# Nanobody variants against an Amaricoccus NtrC family response regulator

The target was a DNA-binding NtrC family response regulator from Amaricoccus, possibly just one domain of it.

Target sequence: MKTSLTSLEDILLLEDDALISLDTEDMLLSLGAGRVHVAHSLDEAEGIIARQKLDAAVLDLVIGAARSEDLARRLVEQSMPVIFASGYGDVGAIAEGLEHVPTVRKPYSAQALEAALAAAFSGYKMN

Starting nanobody (both chains are numbered sequentially): QVQLVESGGGLVQPGGSLRLSCAASGFTFSSSQMYWVRQAPGKGPEWLSHMSPSGKSTKYTDSVKGRFTISRDNAKNTLYLQMNSLKPDDTAVYYCVALTIDEESNAYWGQGTQVTVSS

Predicted starting complex, target first:
């Protein structure tokens, strides 16, 4: 069963691998994204966030030598739908307060990406 | 092969309770994020609840918070949904969904179990 996402006009994709980012951009556009804003570093992501209203974010959990949890926490606190993408071996080290953020492991299918985004858009509340 | 088999649905009067089960096999259940999703006639899917792989984090939408409780038993590869104070608006097919992380992340859906809340 596939779900139709309700608001995907502008999506942030934080991914430093050029081939993965192109493939993921294609998946997001096929799922109905209007525009995918690709950032290859946290600095680029911050620039996009400062200039652009975003509807959701797909964040590589570990990008280069940095982790995206601080950015994710800020976006989640602003009620933005967020998902993590993790590399092989990264799973299990999610920061406190972010355990509810849907996470896919790279490589991921379009179906997993869609399901994670649908879950992120559900509007879950912290308990 | 991956299987998710829901059970425990049925007909219940308003105010009643049901407990749904989802038996999982063919993937590493204890490492998977699990969800309950329902689909009422003529409506899109509603993602109701999330359960982290370890069971330490549970989340609910406002429509079910306080009435429904998600739980998992990793030793039995089973996800549960305790549904209390059921209302006619809860009538739907309920699906168990797994977001797996074995070799590739994928999403798997069970066939669903019907819950009908009616006088």
């Amino acid at each position: 069963m596939k779900t139709s996402l309700t608001s995907l006009e502008d999506i942030l994709l934080l991914e430093d691998d050029a081939l993965i980012s192109l493939d993921t951009e294609d998946m997001l556009l096929s799922l109905g994204a209007g525009r995918v804003h690709v950032a290859h570093s946290l600095d680029e992501a911050e620039g996009i966030i400062a200039r652009q209203k975003l509807d959701a974010a797909v964040l590589d959990l570990v990008i280069g030598a940095a982790r995206s949890e601080d950015l994710a926490r800020r976006l989640v606190e602003q009620s933005m739908p967020v998902i993590f993408a993790s590399g092989y071996g990264d799973v299990g080290a999610i920061a406190e307060g972010l355990e509810h953020v849907p996470t896919v492991r790279k490589p991921y299918s379009a179906q997993a990406l869609e399901a994670a985004l649908a879950a992120a858009f559900s509007g879950y509340k912290m308990n | 092969q991956v299987q998710l088999v829901e059970s425990g649905g049925g007909l219940v009067q308003p105010g009643g309770s049901l407990r749904l089960s989802c038996a999982a096999s063919g993937f590493t259940f204890s490492s998977s994020q699990m969800y309950w999703v329902r689909q009422a006639p003529g409506k899109g899917p509603e993602w109701l609840s999330h359960m982290s792989p370890s069971g330490k984090s549970t989340k609910y939408t406002d429509s079910v918070k306080g009435r429904f409780t998600i739980s998992r038993d990793n030793a039995k590869n089973t996800l549960y949904l305790q549904m209390n104070s059921l209302k006619p608006d809860d009538t739907a097919v309920y699906y168990c969904v797994a977001l797996t992380i074995d070799e590739e992340s994928n999403a798997y859906w069970g066939q669903g179990t019907q819950v009908t809340v009616s006088s």

Every structure and binding outcome here came from a model's prediction, not from a measurement.

## 1. His50→Ile, Glu103→Tyr, Asn106→Ser

This variant's predicted affinity for the target fell sharply. In CDR2, His50 had rested against target His100 and Tyr124, whereas isoleucine met only Met126. In CDR3, Ser106 lacked the hydrogen bond Asn106 had made to target Ser109, and Tyr103 found no steady partner. Despite some new contacts elsewhere, the losses around target Tyr124 and Ser109 probably mattered more. The starting design stayed the parent.

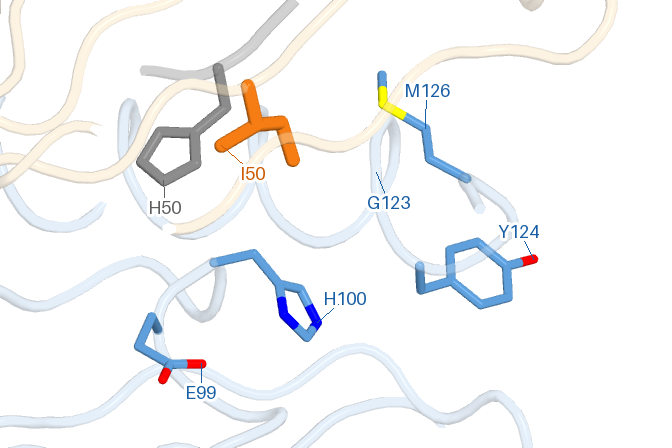
His50→Ile near target His100, Tyr124 and Met126, with the old side chain gray, the new one orange and target residues blue. Throughout, dashed lines are the polar contacts of just the one model drawn; a bond that most other predictions lack is treated as absent in the text.

## 2. Ile101→Gly, Asn106→Gln

In this variant, modelled recognition of the target was poorer than in the parent. Ile101 in CDR3 had lain against target Arg105 and bonded to it through its backbone, but glycine only grazed it. Gln106 kept the hydrogen bond to target Ser109, making the missing side chain and added flexibility at 101 the likelier cause.

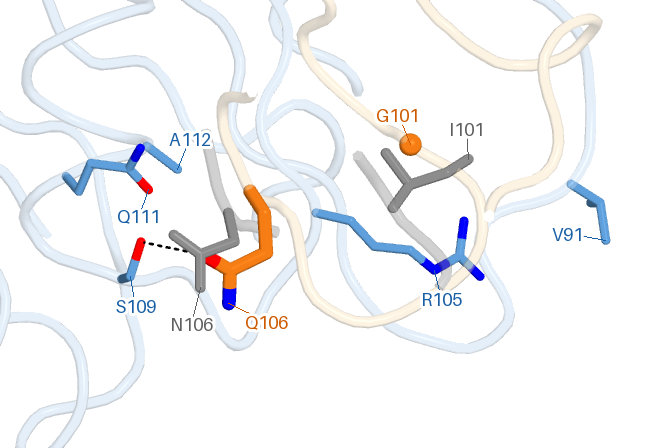
Ile101→Gly and Asn106→Gln, with target Arg105, Ser109 and Gln111.

## 3. His50→Asp, Ser57→Gly, Leu99→Val

The binder bearing these changes was predicted to underperform the parent badly. It could not be placed reliably on the target, so there were no new contacts to read. In the parent, Leu99 of CDR3 touched target Val104, Ala112 and Ala116, and Ser57 of CDR2 touched target Glu99. Shortening both while replacing the His50 ring with a charge may have removed too much contact surface.

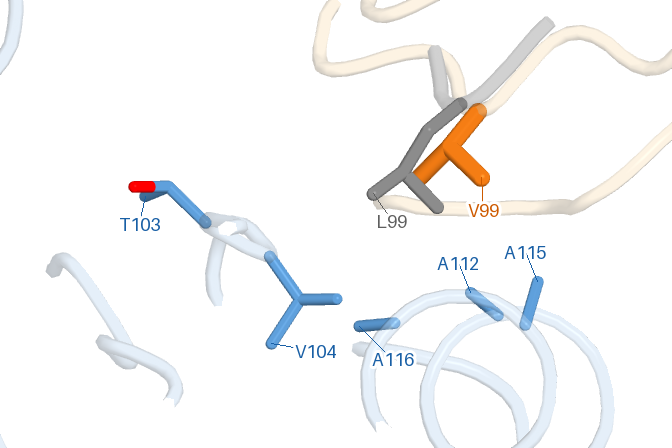
Leu99→Val beside target Val104, Ala112 and Ala116.

## 4. Gln33→Ala, Glu103→Thr, Asn106→Ala

With these changes, binding was predicted to be much poorer, and no dependable binding mode emerged. Gln33 in CDR1 had sat against target Pro102, and Asn106 had bonded to target Ser109. Alanine offers little reach and no side-chain hydrogen bonds, which could have hurt at either site. Glu103 had hardly been involved.

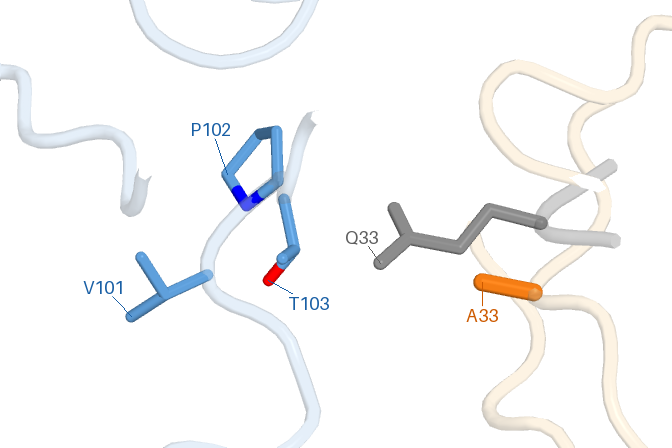
Gln33→Ala beside target Val101, Pro102 and Thr103.

## 5. Ser31→Asn, Ile101→Leu, Asn106→Asp

Versus the parent, this variant was predicted to be the stronger binder. Leu101 kept the backbone hydrogen bond to target Arg105 and lay along Thr103 and Val104 of the same strand, perhaps because leucine branches farther from the backbone than isoleucine. Asp106, a good hydrogen-bond acceptor, preserved the link to target Ser109. Position 31 had no steady contact before or after.

Some framework contacts with target Met1 and Thr3 disappeared, apparently at little cost. All three changes were carried into the new parent.

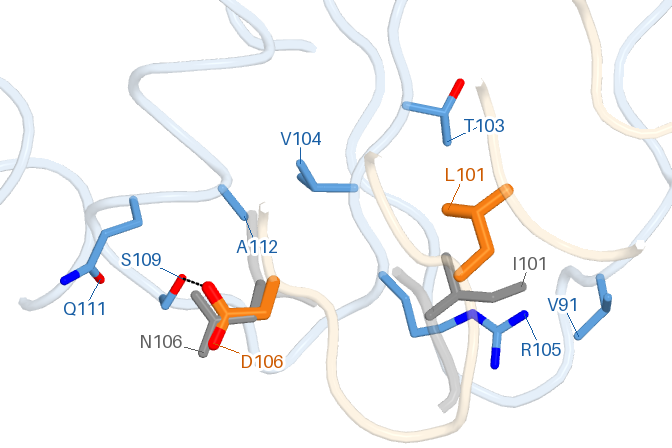
Ile101→Leu and Asn106→Asp, with target Thr103, Val104, Arg105 and Ser109.

## 6. Tyr35→His, Ser54→Pro, Leu101→Pro

The variant's computed affinity dropped steeply, and its placement was too uncertain to interpret. Tyr35 had covered target Ala119 and Tyr124, a largely nonpolar patch that the smaller, more polar histidine may suit less well. Proline at 101 removed the backbone NH and could have disturbed the bond to target Arg105. Ser54 had made no steady contact, though proline might have reshaped CDR2.

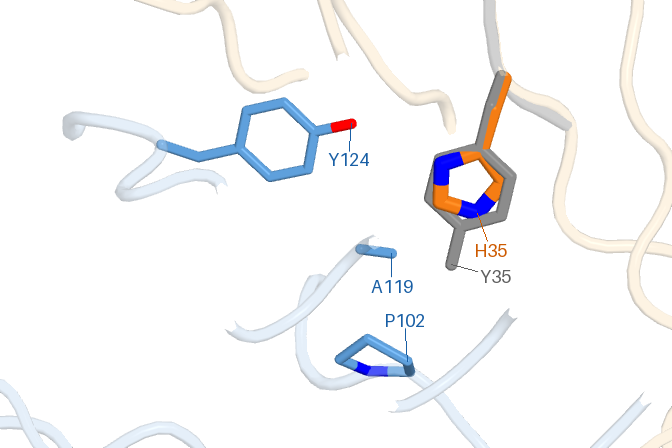
Tyr35→His near target Ala119 and Tyr124, with the variant laid onto the parent's pose.

## 7. Gln33→Tyr, Ser52→Asn, Lys59→Gln

Predicted recognition of the target was far poorer than in the parent. Gln33 had hydrogen-bonded to the backbone of target Val101 and Thr103, while tyrosine kept only the contact with Pro102. Lys59 in CDR2 had spanned target His100, Tyr124 and Met126, but the shorter glutamine reached only Tyr124. Asn52, like serine, just brushed target Glu99. Binder Tyr60 also lost its backbone bond to target Lys125, suggesting that this whole side had loosened.

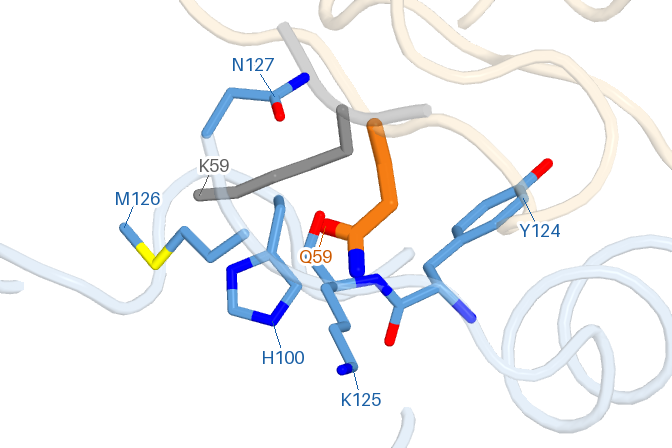
Lys59→Gln among target His100, Tyr124 and Met126.

## 8. His50→Arg, Leu99→Trp, Leu101→Asp

This binder fell far short of the parent in the prediction, and it docked differently. Arg50 formed a salt bridge with target Asp23, Trp99 lay on target Pro107, Tyr108 and Ser109, and Asp101 bonded to Ser109. These contacts replaced the original ones at all three positions. Added bulk and charge probably made the old site a poor fit.

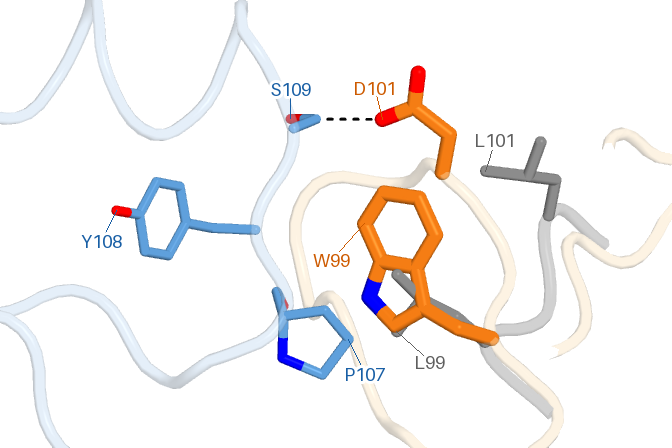
Leu99→Trp and Leu101→Asp near target Pro107, Tyr108 and Ser109, with the old binder laid onto the new pose.

## 9. Gln33→Thr, Ser52→Arg

With this pair, binding was expected to be much poorer. Thr33 held none of glutamine's contacts, probably being too short. Arg52 touched target Glu99 and bonded to the backbone of Glu99 and Val101, far more than serine had done. However, the binder shifted, and its Tyr35, Ser49 and His50 all lost hold of target Tyr124. The new bonds apparently did not make up for that.

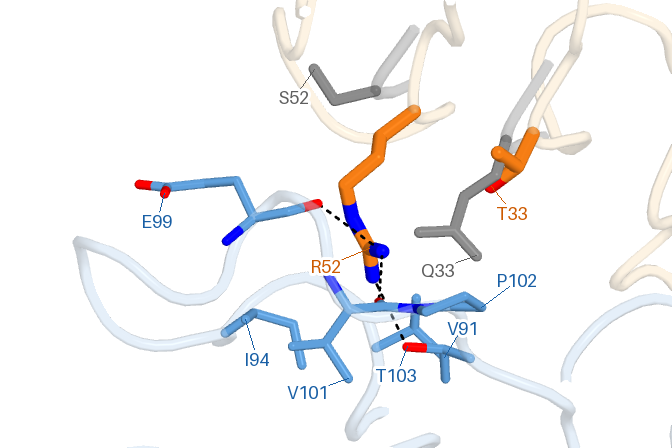
Gln33→Thr and Ser52→Arg, with target Glu99, Val101, Pro102 and Thr103.

## 10. Ser57→Asp, Ala107→Tyr

Versus the parent, this variant was probably a much weaker binder, and the model found no convincing pose. Ser57 had touched target Glu99, so aspartate risked charge repulsion. Ala107 in CDR3 had skimmed the target helix at Gln111, Ala112 and Ala115, where a tyrosine may not have had room.

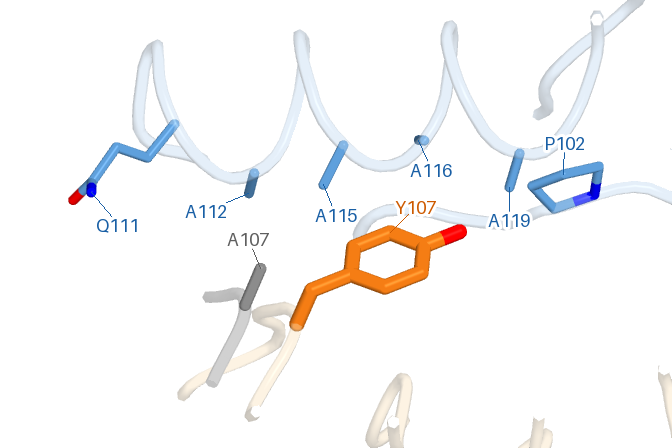
Ala107→Tyr facing target Gln111, Ala112 and Ala115.

## 11. Lys59→Arg, Glu104→Pro, Ser105→Ala

This variant's predicted affinity increased. Arg59 retained lysine's contacts with target His100, Tyr124 and Met126 and added a hydrogen bond to His100, as its long, donor-rich side chain allows.

CDR3 traded contacts. Pro104 lost glutamate's touch on target Pro107, and Ala105 gave up serine's hydrogen bonds, resting only on target Arg105. Binder Leu99 left target Val104 and Ala112, while Ala107 gained contact and a backbone bond with target Gln111. Arg59 was a plausible contributor, but so was a stiffer loop. This variant became the parent.

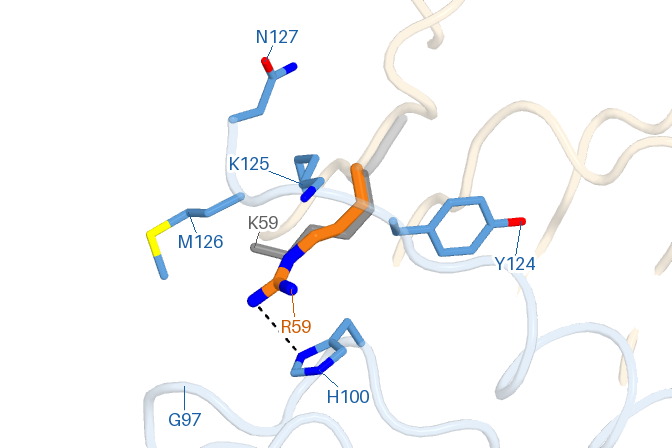
Lys59→Arg among target His100, Tyr124 and Met126.

## 12. Thr58→Tyr, Leu101→Asp

Modelled recognition was poorer than in the parent. Asp101 formed a salt bridge with target Arg105, but lost leucine's backbone bond to it and the contacts with Thr103 and Val104. Tyr58 in CDR2 touched target Asn127 without threonine's hydrogen bond. Binder Gln33 also lost contacts, although Leu99 regained some. Charge pairing seemed a poor substitute for nonpolar contact along the strand.

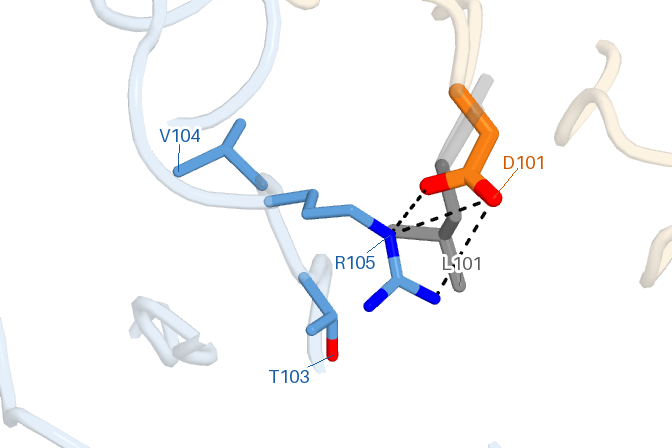
Leu101→Asp beside target Thr103, Val104 and Arg105.

## 13. Ser52→Glu, Ser57→Tyr, Leu101→Arg

The binder bearing these changes was computed to underperform the parent by a wide margin. Arg101 lost leucine's strand contacts and brought a positive charge close to target Arg105. Tyr57 leaned on target Glu99, while Glu52 touched that like-charged residue less than serine had. Binder Gln33 lost its hold on target Pro102 and Thr103. Repulsion at either charged site could have contributed.

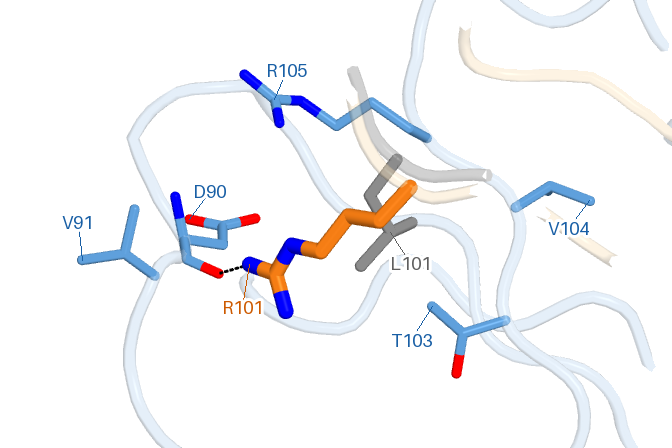
Leu101→Arg near target Thr103, Val104 and Arg105.

## 14. Gln33→Glu, Arg59→Lys

With these changes, predicted binding was poorer. Gln33 had bonded to the backbone of target Glu99, Val101 and Thr103, whereas glutamate made only glancing contact. It has nearly the same shape but cannot donate hydrogen bonds to backbone carbonyls. Lys59 kept arginine's neighbours but lost the bond to target His100. Both changes removed hydrogen bonds, so their effects could not be separated.

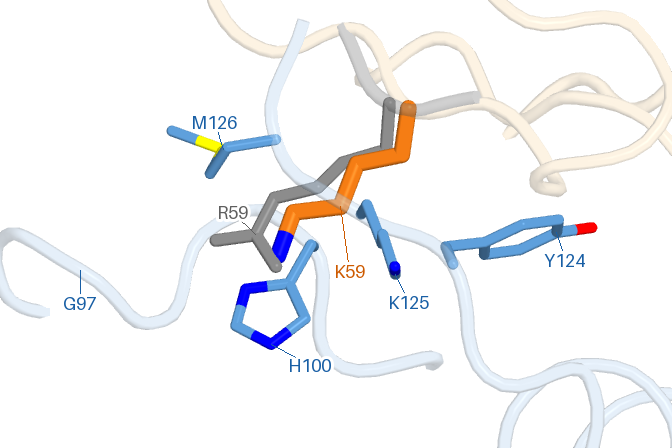
Arg59→Lys among target His100, Tyr124 and Met126.

## 15. Leu99→Ile, Glu103→Pro

Versus the parent, this variant was probably the stronger binder. Leu99 had touched target Pro102 and Ala116, while Ile99 settled against the helix at Ala115 and Ala116. Position 103 had no steady contact either way, though proline may have stiffened CDR3. Binder Gln33 moved toward target Thr103, losing its contacts with Glu99, Val101 and Pro102. The contacts alone did not clearly explain the gain. Both changes were kept.

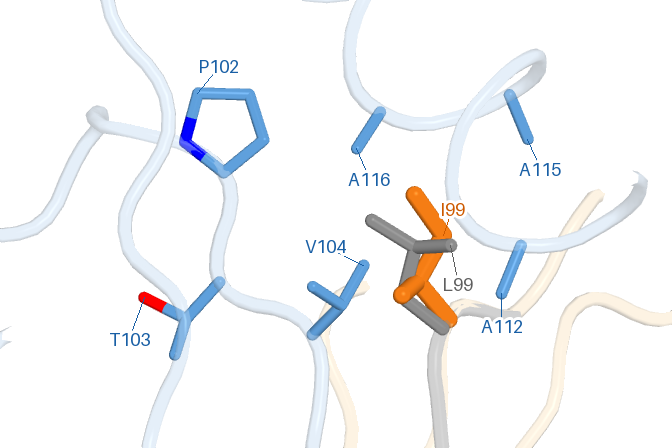
Leu99→Ile beside target Pro102, Ala115 and Ala116.

## The best design and what the target favored

Variant 15 was the best overall, predicted to bind far better than the start, with a confidently modelled interface. It carried Ser31→Asn, Lys59→Arg, Leu99→Ile, Ile101→Leu, Glu103→Pro, Glu104→Pro, Ser105→Ala and Asn106→Asp.

Final sequence: QVQLVESGGGLVQPGGSLRLSCAASGFTFSNSQMYWVRQAPGKGPEWLSHMSPSGKSTRYTDSVKGRFTISRDNAKNTLYLQMNSLKPDDTAVYYCVAITLDPPADAYWGQGTQVTVSS

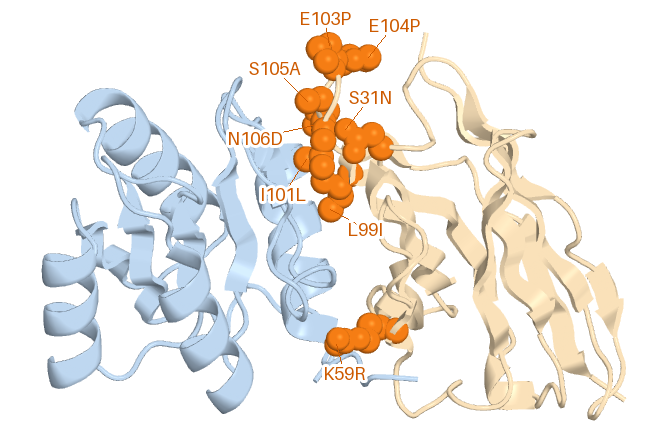
The final complex, with the target pale blue, the binder pale orange and side chains that differ from the start as orange spheres.

No change was tested alone, so the preferences at each position were inferences. Around target His100 and Tyr124, the predictions favored rings at binder Tyr35 and His50 and a long hydrogen-bond donor at Arg59, with the framework's Ser49 and Tyr60 bonding through their backbones to the target's tail.

Along the target's Thr103 to Arg105 strand, they favored the neutral amide of binder Gln33 and a nonpolar leucine at 101 with its backbone bond intact. Against the alanine-rich target helix, they favored binder Trp47, a medium-sized aliphatic residue such as Ile99, and a small Ala107. Binder Asp106 supplied a hydrogen-bonding partner for target Ser109, and prolines were accepted at 103 and 104, which made no steady contact.

The predictions argued against replacing binder Gln33 or His50, putting glycine, proline or either charge at 101, and adding bulk at 99 or 107. They also disfavored acidic residues at 52 and 57, near target Glu99. New salt bridges and hydrogen bonds did not rescue variants that had lost their fit against the target's strand or Tyr124.